# Designing an antibody Fv against DNA polymerase subunit beta

The target is DNA polymerase subunit beta from the TACK group, possibly a single domain of it.

Target sequence: MKYDDILEEVKRYLGRLSKRVEVKEAYLFGSTARGDRLMSSDVDLLIISPSVENMRPDERIRLVHTAWKYRLPADIFILTPAEFEYLKDKSVVLRDASKYWVKIL

Starting Fv, numbered sequentially along each chain: VH: QVQLQESGPGLVKPSQTLSLTCSFSGFSLSSANQGVGWIRQPSGKGLEWLAHIDEEDEKAYNPSLKSRLTISKDTSKNQVSLKITSVTAADTAVYFCAHLDILTRSFDYWGQGTLVTVSS VL: DIQMTQSTSSLSASVGDRVTITCRASQSIVGYLNWYQQKPGKAVKLLIYYASNLASGVPSRFSGSGSGTDYTLTISSLQQEDFATYFCQQFYEDVFTFGQGTKLEIK

Predicted complex (target, then binder):
């Protein structure tokens, strides 16, 4: 089944990513988490890691996508716990996602 | 309930190959973020990591021992095996297998260990 | 390779004492450190992962802290069942190294 396959691959991805940074929390959001995904829909992930405190945004983008090996495209975002706490009520995207996101980790 | 049990020869002669098997239950190496590692402890000494293998068949070995070690898995039998070639008295130890949580890089469940003595 | 040093090989303490066990890495390991408890006749037990996170089923009197090269395991009020040898383990860059162990004995 497509959702269970995506969830399993996201968990494997988090295992590979954890070789480089501590993965404290991870959330699946977007159409996959809502249950209204199309066959070609992107996978949307939010990762919370204290390890990226001193990384520039472009370094973070490279970090999070290097370990992604699944055939579907992914939009992967990584924040520190402090950034997450600050942004969760100030970002329209995070406020909307938090209403339905699935906590993976 | 996660359980692991080591089996091995008990006694091995110098220069031979030591073969160990870890049989486990309560998890599967077909599932994400699962690994099994081998750790040994010589009498009265500390713990030494030897190798581990994960569900994607990715392997890691202690660099100081890498040329002598081979780890493998049989997912359908819930078994992981370790071979150590060219053993000497320095390889006498209690050998443990343990479940490796890939996300935390921690050994959260251990077997009871099996003693292997290398003696002529 | 990253070397882990537990400078104290043996500690004596009484039930109720606050006990601190230290572990030092030869280079920064950025919190990539776990703590284990070993008792004779029992399976080794994970206590702390990622320096400060309490493992499932571990009593709250255990805590971990530290950063960079210096890490500590603290038992806030020592109990009779806490006699054991304690090991730290680093996992930076997927090479695993244990400290030599600290044996905790009751007076």

Every structure and effect on binding here is a computational prediction, not a measurement.

## Round 1

Problem: Heavy-chain N33 hydrogen-bonds to the backbone of target K11. Evaluate N33->D against the starting design.

Solution: It probably underperforms the start, which remains the current lead. No reliable complex is predicted, perhaps because aspartate cannot donate a hydrogen bond as asparagine does.

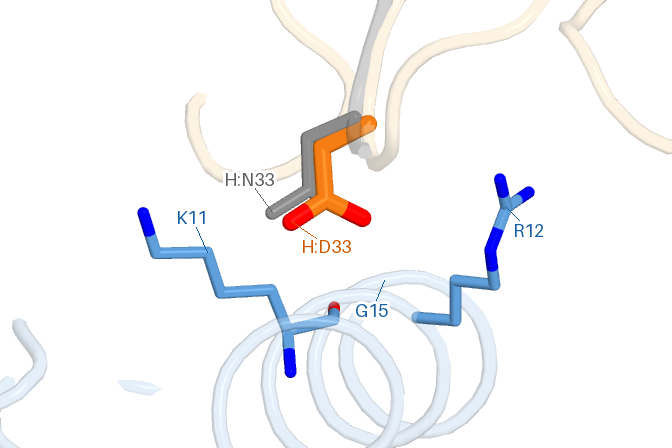
Heavy-chain N33->D near target K11, R12 and G15, with the old side chain gray, the new one orange and target residues blue. Here and below, any dashes link polar atoms that lie close in one sampled model; the text follows the consensus of the predictions, so the two can differ.

## Round 2

Problem: Heavy-chain A32 rests against target K11 and R12, and its backbone hydrogen-bonds to target E8. Does A32->Q leave the target bound more firmly?

Solution: No, less firmly, by prediction. The variant's placement is uncertain; glutamine may be too large for this spot.

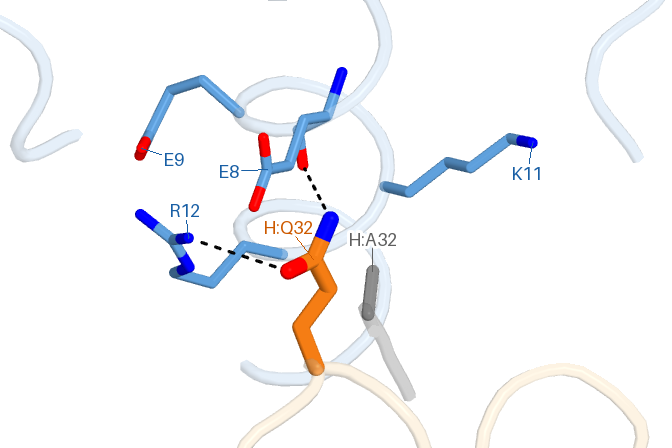
Heavy-chain A32->Q near target E8, E9, K11 and R12.

## Round 3

Problem: Say we combine heavy-chain A32->V and N33->Q with light-chain D94->E. The heavy-chain pair contacts target E8, K11 and R12, while D94 grazes target K19. Gain, loss or no real change?

Solution: A predicted loss, without a dependable structure. Larger side chains may crowd the target helix, but no single change can be blamed.

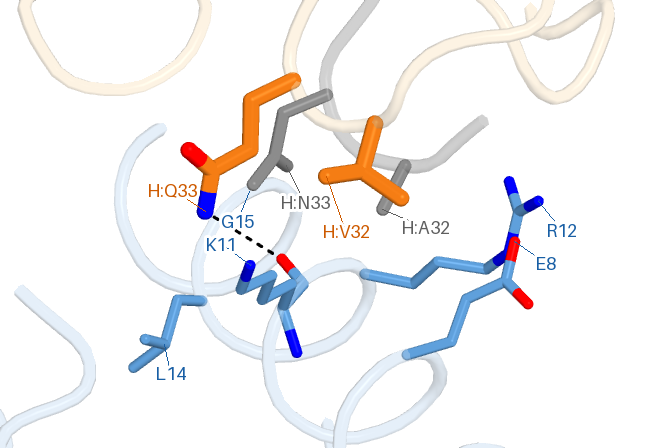
Heavy-chain A32->V and N33->Q near target E8, K11, R12, L14 and G15.

## Round 4

Problem: Light-chain Y50 lies against target E22. Does Y50->F gain or lose affinity?

Solution: It is predicted to lose affinity, and its binding mode is unresolved. Only a hydroxyl is removed, so polarity may matter, though the starting contact does not explain why.

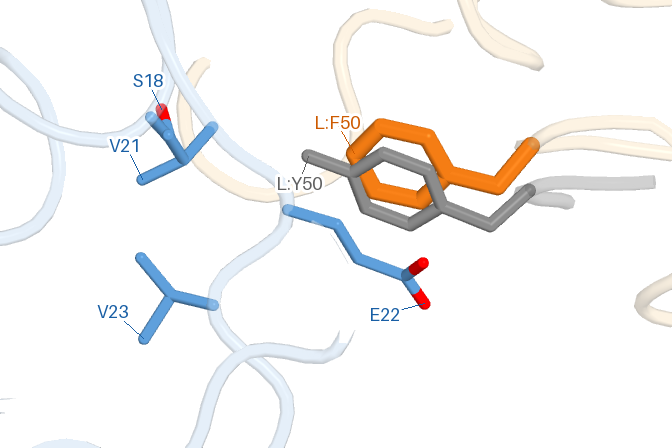
Light-chain Y50->F near target S18, V21, E22 and V23.

## Round 5

Problem: Heavy-chain E55 lies along target R12 and forms a salt bridge with it. Does E55->Y make a better binder?

Solution: No, a worse one is predicted, with no convincing complex. The likely cost is losing the negative charge that complements the arginine.

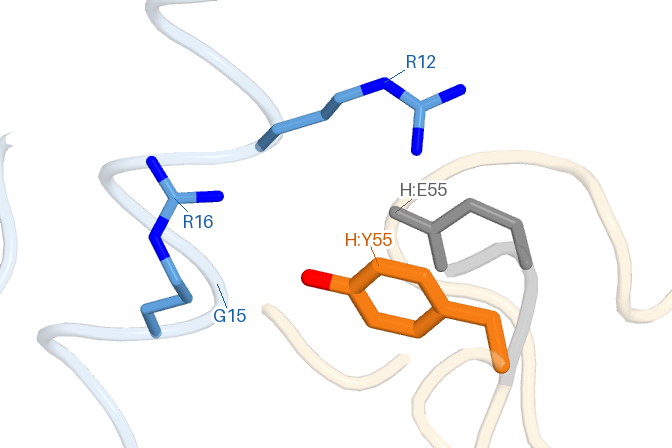
Heavy-chain E55->Y near target R12, G15 and R16.

## Round 6

Problem: Light-chain Y32 hydrogen-bonds to the target backbone at R20, V21 and E22, and presses against V21. Summarise the binding consequence of Y32->M.

Solution: Predicted binding is greatly enhanced, and this variant becomes the current lead. Methionine only brushes target K19 and R20, so its contacts do not explain the gain. A flexible side chain may let the surrounding loops settle better than the rigid ring does.

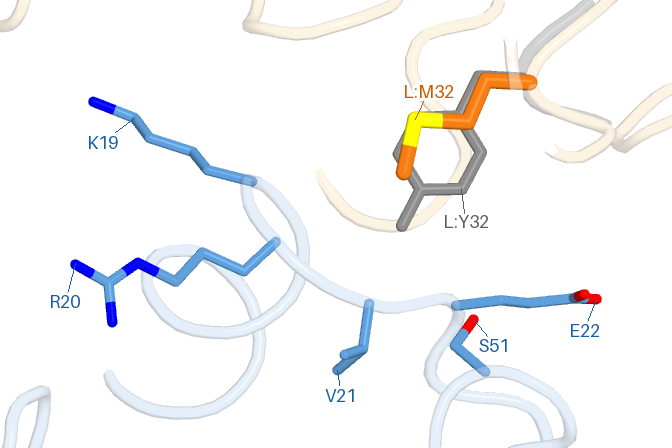
Light-chain Y32->M near target K19, R20, V21, E22 and S51.

## Round 7

Problem: Light-chain N53 hydrogen-bonds to target K24. Evaluate N53->E against the current lead.

Solution: It probably underperforms the lead. Glutamate forms a salt bridge with target K24, but the cost of bringing a negative charge near target E22 may outweigh it.

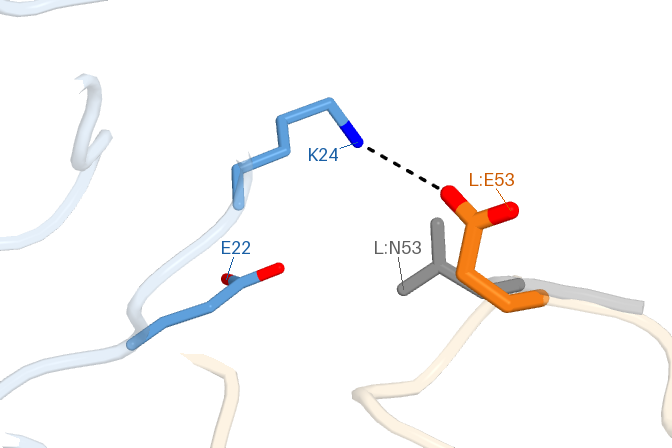
Light-chain N53->E near target E22 and K24.

## Round 8

Problem: Heavy-chain L103 nestles against target L14 and L105. Does L103->I hold the target more firmly?

Solution: No, about as firmly in the prediction, so leucine stays. Isoleucine reaches the same residues, suggesting that this hydrophobic patch accepts either isomer. Elsewhere, heavy-chain E56 gains contact with target R12, while heavy-chain E58 loses its salt bridge to target K19.

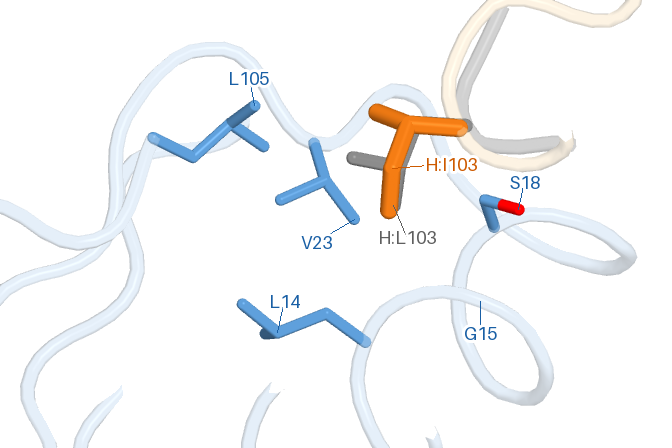
Heavy-chain L103->I near target L14, G15, S18, V23 and L105.

## Round 9

Problem: Say we make light-chain N53->D, replacing the amide that hydrogen-bonds to target K24. Gain, loss or no real change?

Solution: A computed loss. Aspartate pairs with target K24 but sits close to the like charge of target E22. Both acids fare worse despite a salt bridge, suggesting that a neutral residue better suits these mixed charges.

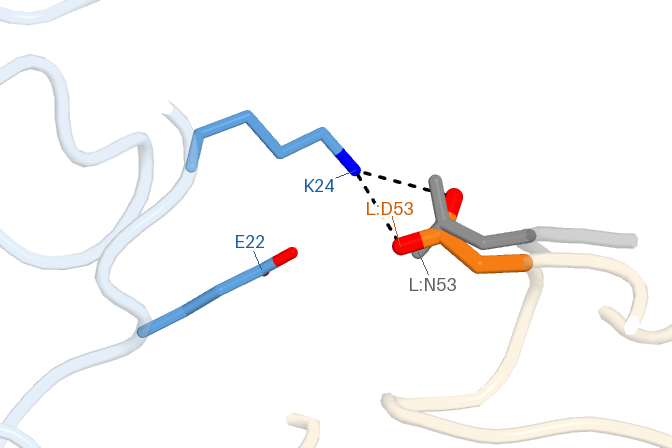
Light-chain N53->D near target E22 and K24.

## Round 10

Problem: Heavy-chain S30 hydrogen-bonds through its backbone to target R12. Does S30->K gain or lose affinity?

Solution: Neither; predicted affinity is about the same, and serine stays. Lysine keeps the bond, presumably because a backbone contact depends little on the side chain.

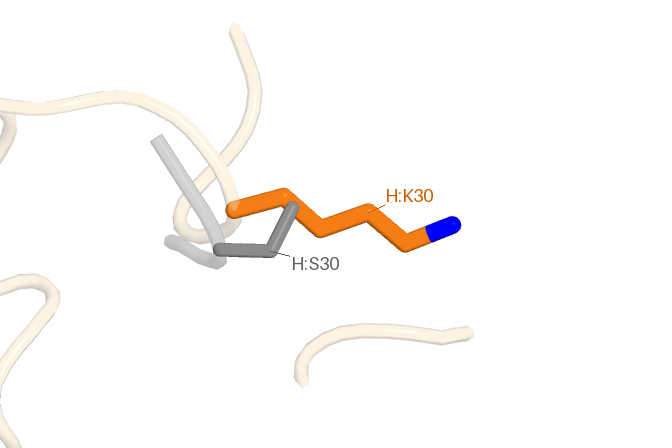
Heavy-chain S30->K, with no target residue close enough to draw.

## Round 11

Problem: Heavy-chain I102 sits against target G15, and its backbone hydrogen-bonds to target S18. Does I102->S make a better binder?

Solution: Yes, by prediction, and it becomes the current lead. Serine only skims those residues, but target S18 gains a hydrogen bond with the heavy-chain L103 backbone and contact with heavy-chain R105. The smaller residue may let the loop reseat, outweighing lost bonds from heavy-chain E58 and R105 to target K19 and G15, respectively.

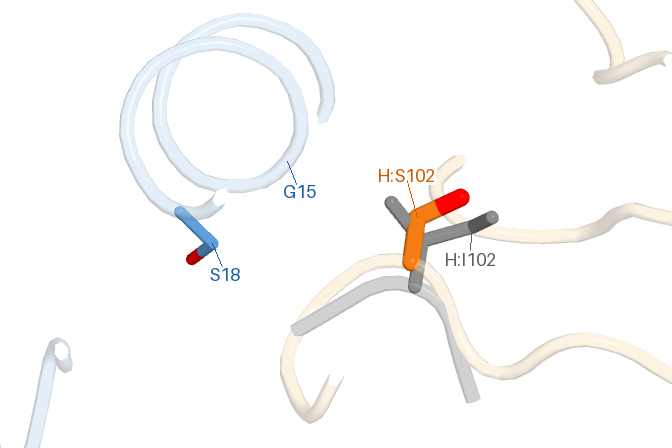
Heavy-chain I102->S near target G15 and S18.

## Round 12

Problem: Heavy-chain N33 still hydrogen-bonds to the backbone of target K11. Summarise the binding consequence of N33->E.

Solution: Predicted binding is sharply reduced. Glutamate touches target K11 but loses the hydrogen bond. As with aspartate, an opposite charge near the lysine seems no substitute for a donor to its backbone.

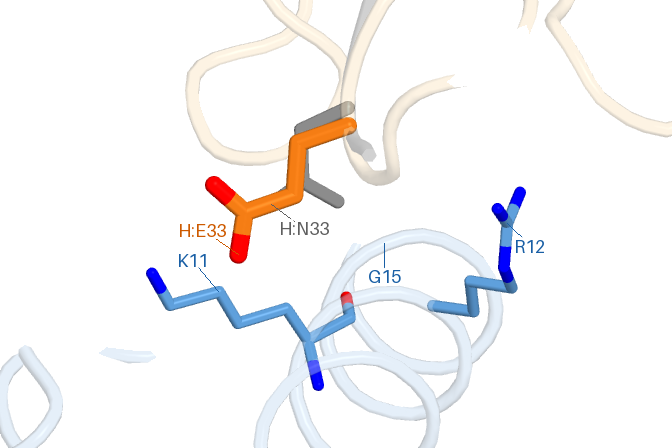
Heavy-chain N33->E near target K11, R12 and G15.

## Round 13

Problem: Heavy-chain R105 contacts target S18 and K19. Light-chain Y50 touches target E22 and hydrogen-bonds to the target backbone at S18 and V21, while light-chain F91 has no consistent target contact. Evaluate heavy-chain R105->Q together with light-chain Y50->H and F91->S.

Solution: The combination probably outperforms the current lead, and all three changes carry forward. Q105 contacts target K19, H50 keeps target E22, and S91 grazes target K19. Light-chain V30 now reaches target S51 and light-chain M32 meets target K19 and V21, although light-chain N53 loses its hydrogen bonds to target E22 and K24. Less bulk and less positive charge near target K19 may help, but the individual contributions cannot be separated.

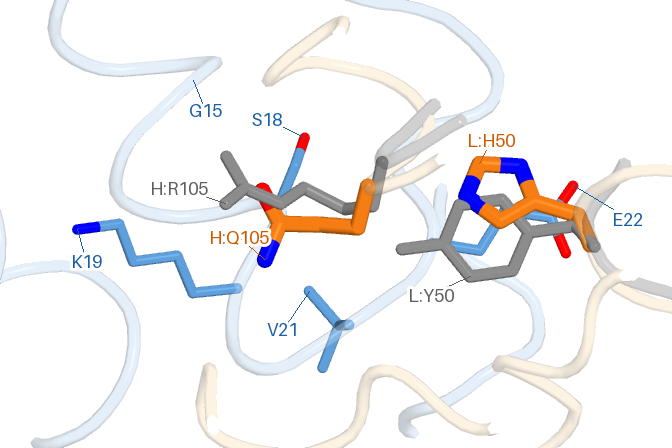
Light-chain Y50->H and heavy-chain R105->Q near target G15, S18, K19, V21 and E22.

## Round 14

Problem: Light-chain V95 makes no lasting target contact. Does V95->I leave the target bound more firmly?

Solution: No, about as firmly in the model, so valine stays. Isoleucine also fails to engage the target, which likely explains the tie, although light-chain E93 loses its packing against target R20.

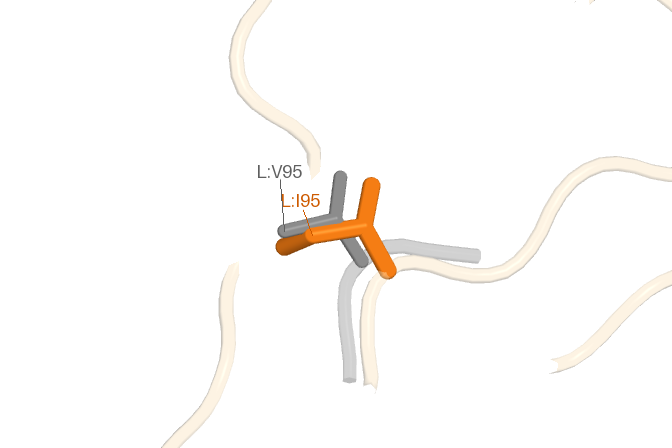
Light-chain V95->I, with no target residue close enough to draw.

## Round 15

Problem: Heavy-chain L103 contacts target L14 and L105, and its backbone hydrogen-bonds to target S18. Say we introduce L103->F. Gain, loss or no real change?

Solution: A predicted loss. Phenylalanine keeps both leucine contacts and adds target G15, but the hydrogen bond disappears. The larger ring may push the backbone out of position.

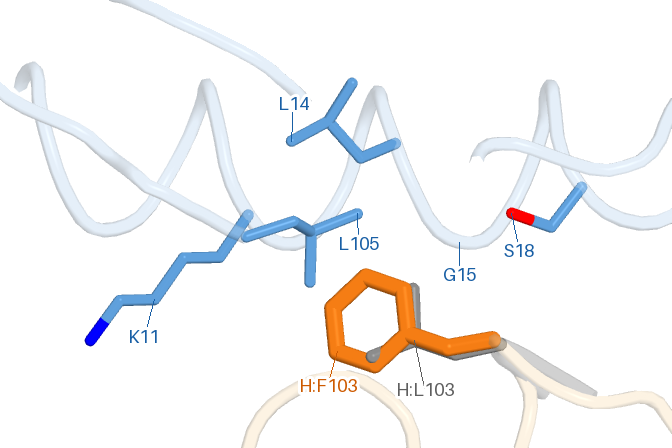
Heavy-chain L103->F near target K11, L14, G15, S18 and L105.

## Round 16

Problem: Heavy-chain S102 skims target G15 and S18, heavy-chain L103 engages target L14, S18 and L105, and light-chain H50 touches target E22. Does combining S102->G, L103->H and H50->Q gain or lose affinity?

Solution: It is predicted to lose a great deal, and no trustworthy complex emerges. A polar histidine on the hydrophobic patch or a loop loosened by glycine could contribute, but none of the three changes is tested alone.

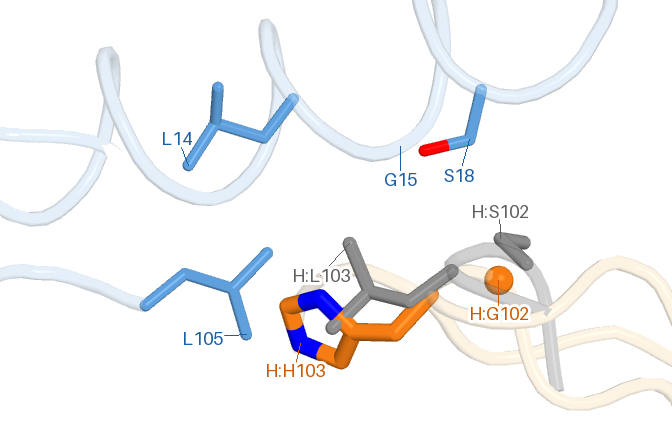
Heavy-chain L103->H and S102->G, overlaid on the earlier design's pose, near target L14, G15, S18 and L105.

## Round 17

Problem: Heavy-chain N33 retains its hydrogen bond to the backbone of target K11. Does N33->G make a better binder?

Solution: No, a far worse one is predicted. Glycine makes no stable contact, and heavy-chain L103 slips off target L105, although heavy-chain A32 regains target E8 and K11. Asparagine's bond may therefore help position the wider interface.

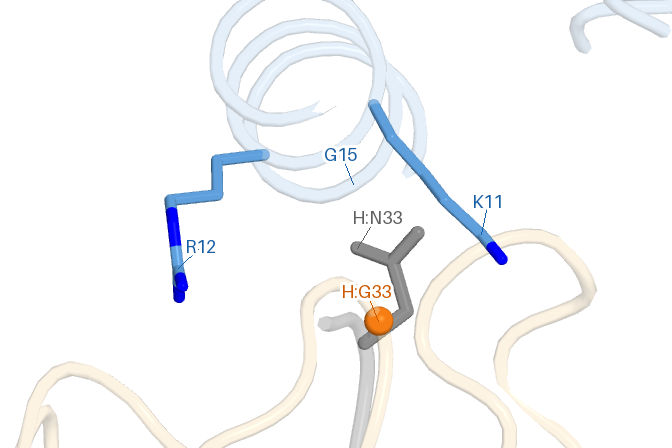
Heavy-chain N33->G near target K11, R12 and G15.

## Round 18

Problem: Light-chain I29 has no persistent target contact. Summarise the binding consequence of I29->G.

Solution: Predicted binding is essentially unaltered, and the current lead stands. Glycine also stays clear of the target. Light-chain V30 and M32 lose target S51 and K19, respectively, while heavy-chain Q105 gains target S18; these shifts may roughly balance.

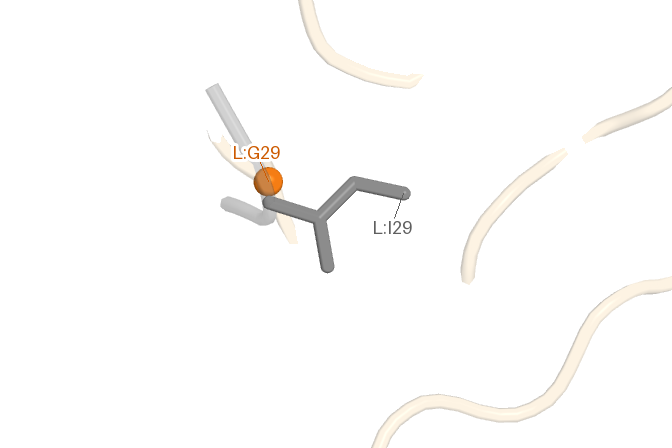
Light-chain I29->G, with no target residue close enough to draw.

## What this target wants

The best design carries heavy-chain I102->S and R105->Q with light-chain Y32->M, Y50->H and F91->S. It is predicted to bind far better than the start, through a confidently modelled interface.

Final sequences: VH: QVQLQESGPGLVKPSQTLSLTCSFSGFSLSSANQGVGWIRQPSGKGLEWLAHIDEEDEKAYNPSLKSRLTISKDTSKNQVSLKITSVTAADTAVYFCAHLDSLTQSFDYWGQGTLVTVSS VL: DIQMTQSTSSLSASVGDRVTITCRASQSIVGMLNWYQQKPGKAVKLLIYHASNLASGVPSRFSGSGSGTDYTLTISSLQQEDFATYFCQQSYEDVFTFGQGTKLEIK

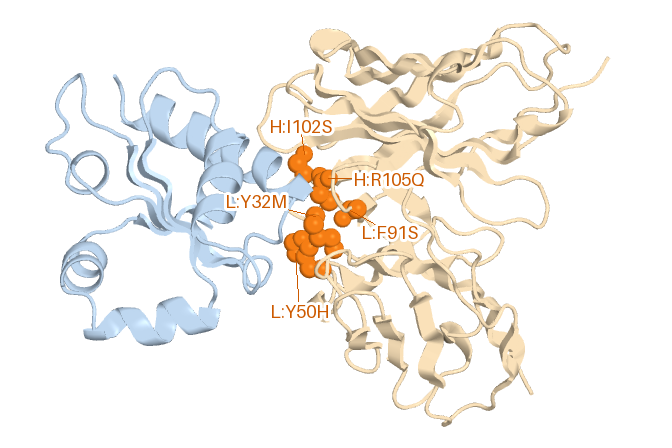
The final complex, with the target pale blue, the binder pale orange and side chains that differ from the start as orange spheres.

The predictions favor acidic side chains facing the target's basic helix. Heavy-chain E55, E56 and D54 pair with target R12, R16 and K19, respectively, and light-chain E93 and D94 with target R20 and K19. Outside the helix, heavy-chain E58 pairs with target K69.

On the heavy chain, they also favor asparagine at 33 to bond with the target K11 backbone, alanine at 32, serine over isoleucine at 102, and leucine or isoleucine at 103 against target L14 and L105. On the light chain, methionine is strongly preferred to tyrosine at 32. Heavy-chain Q105 with light-chain H50 and S91 is supported only as a set.

The predictions argue against replacing heavy-chain N33, trading heavy-chain E55 for tyrosine, enlarging heavy-chain A32 or L103, placing phenylalanine at light-chain 50, or putting an acid at light-chain 53 beside target E22.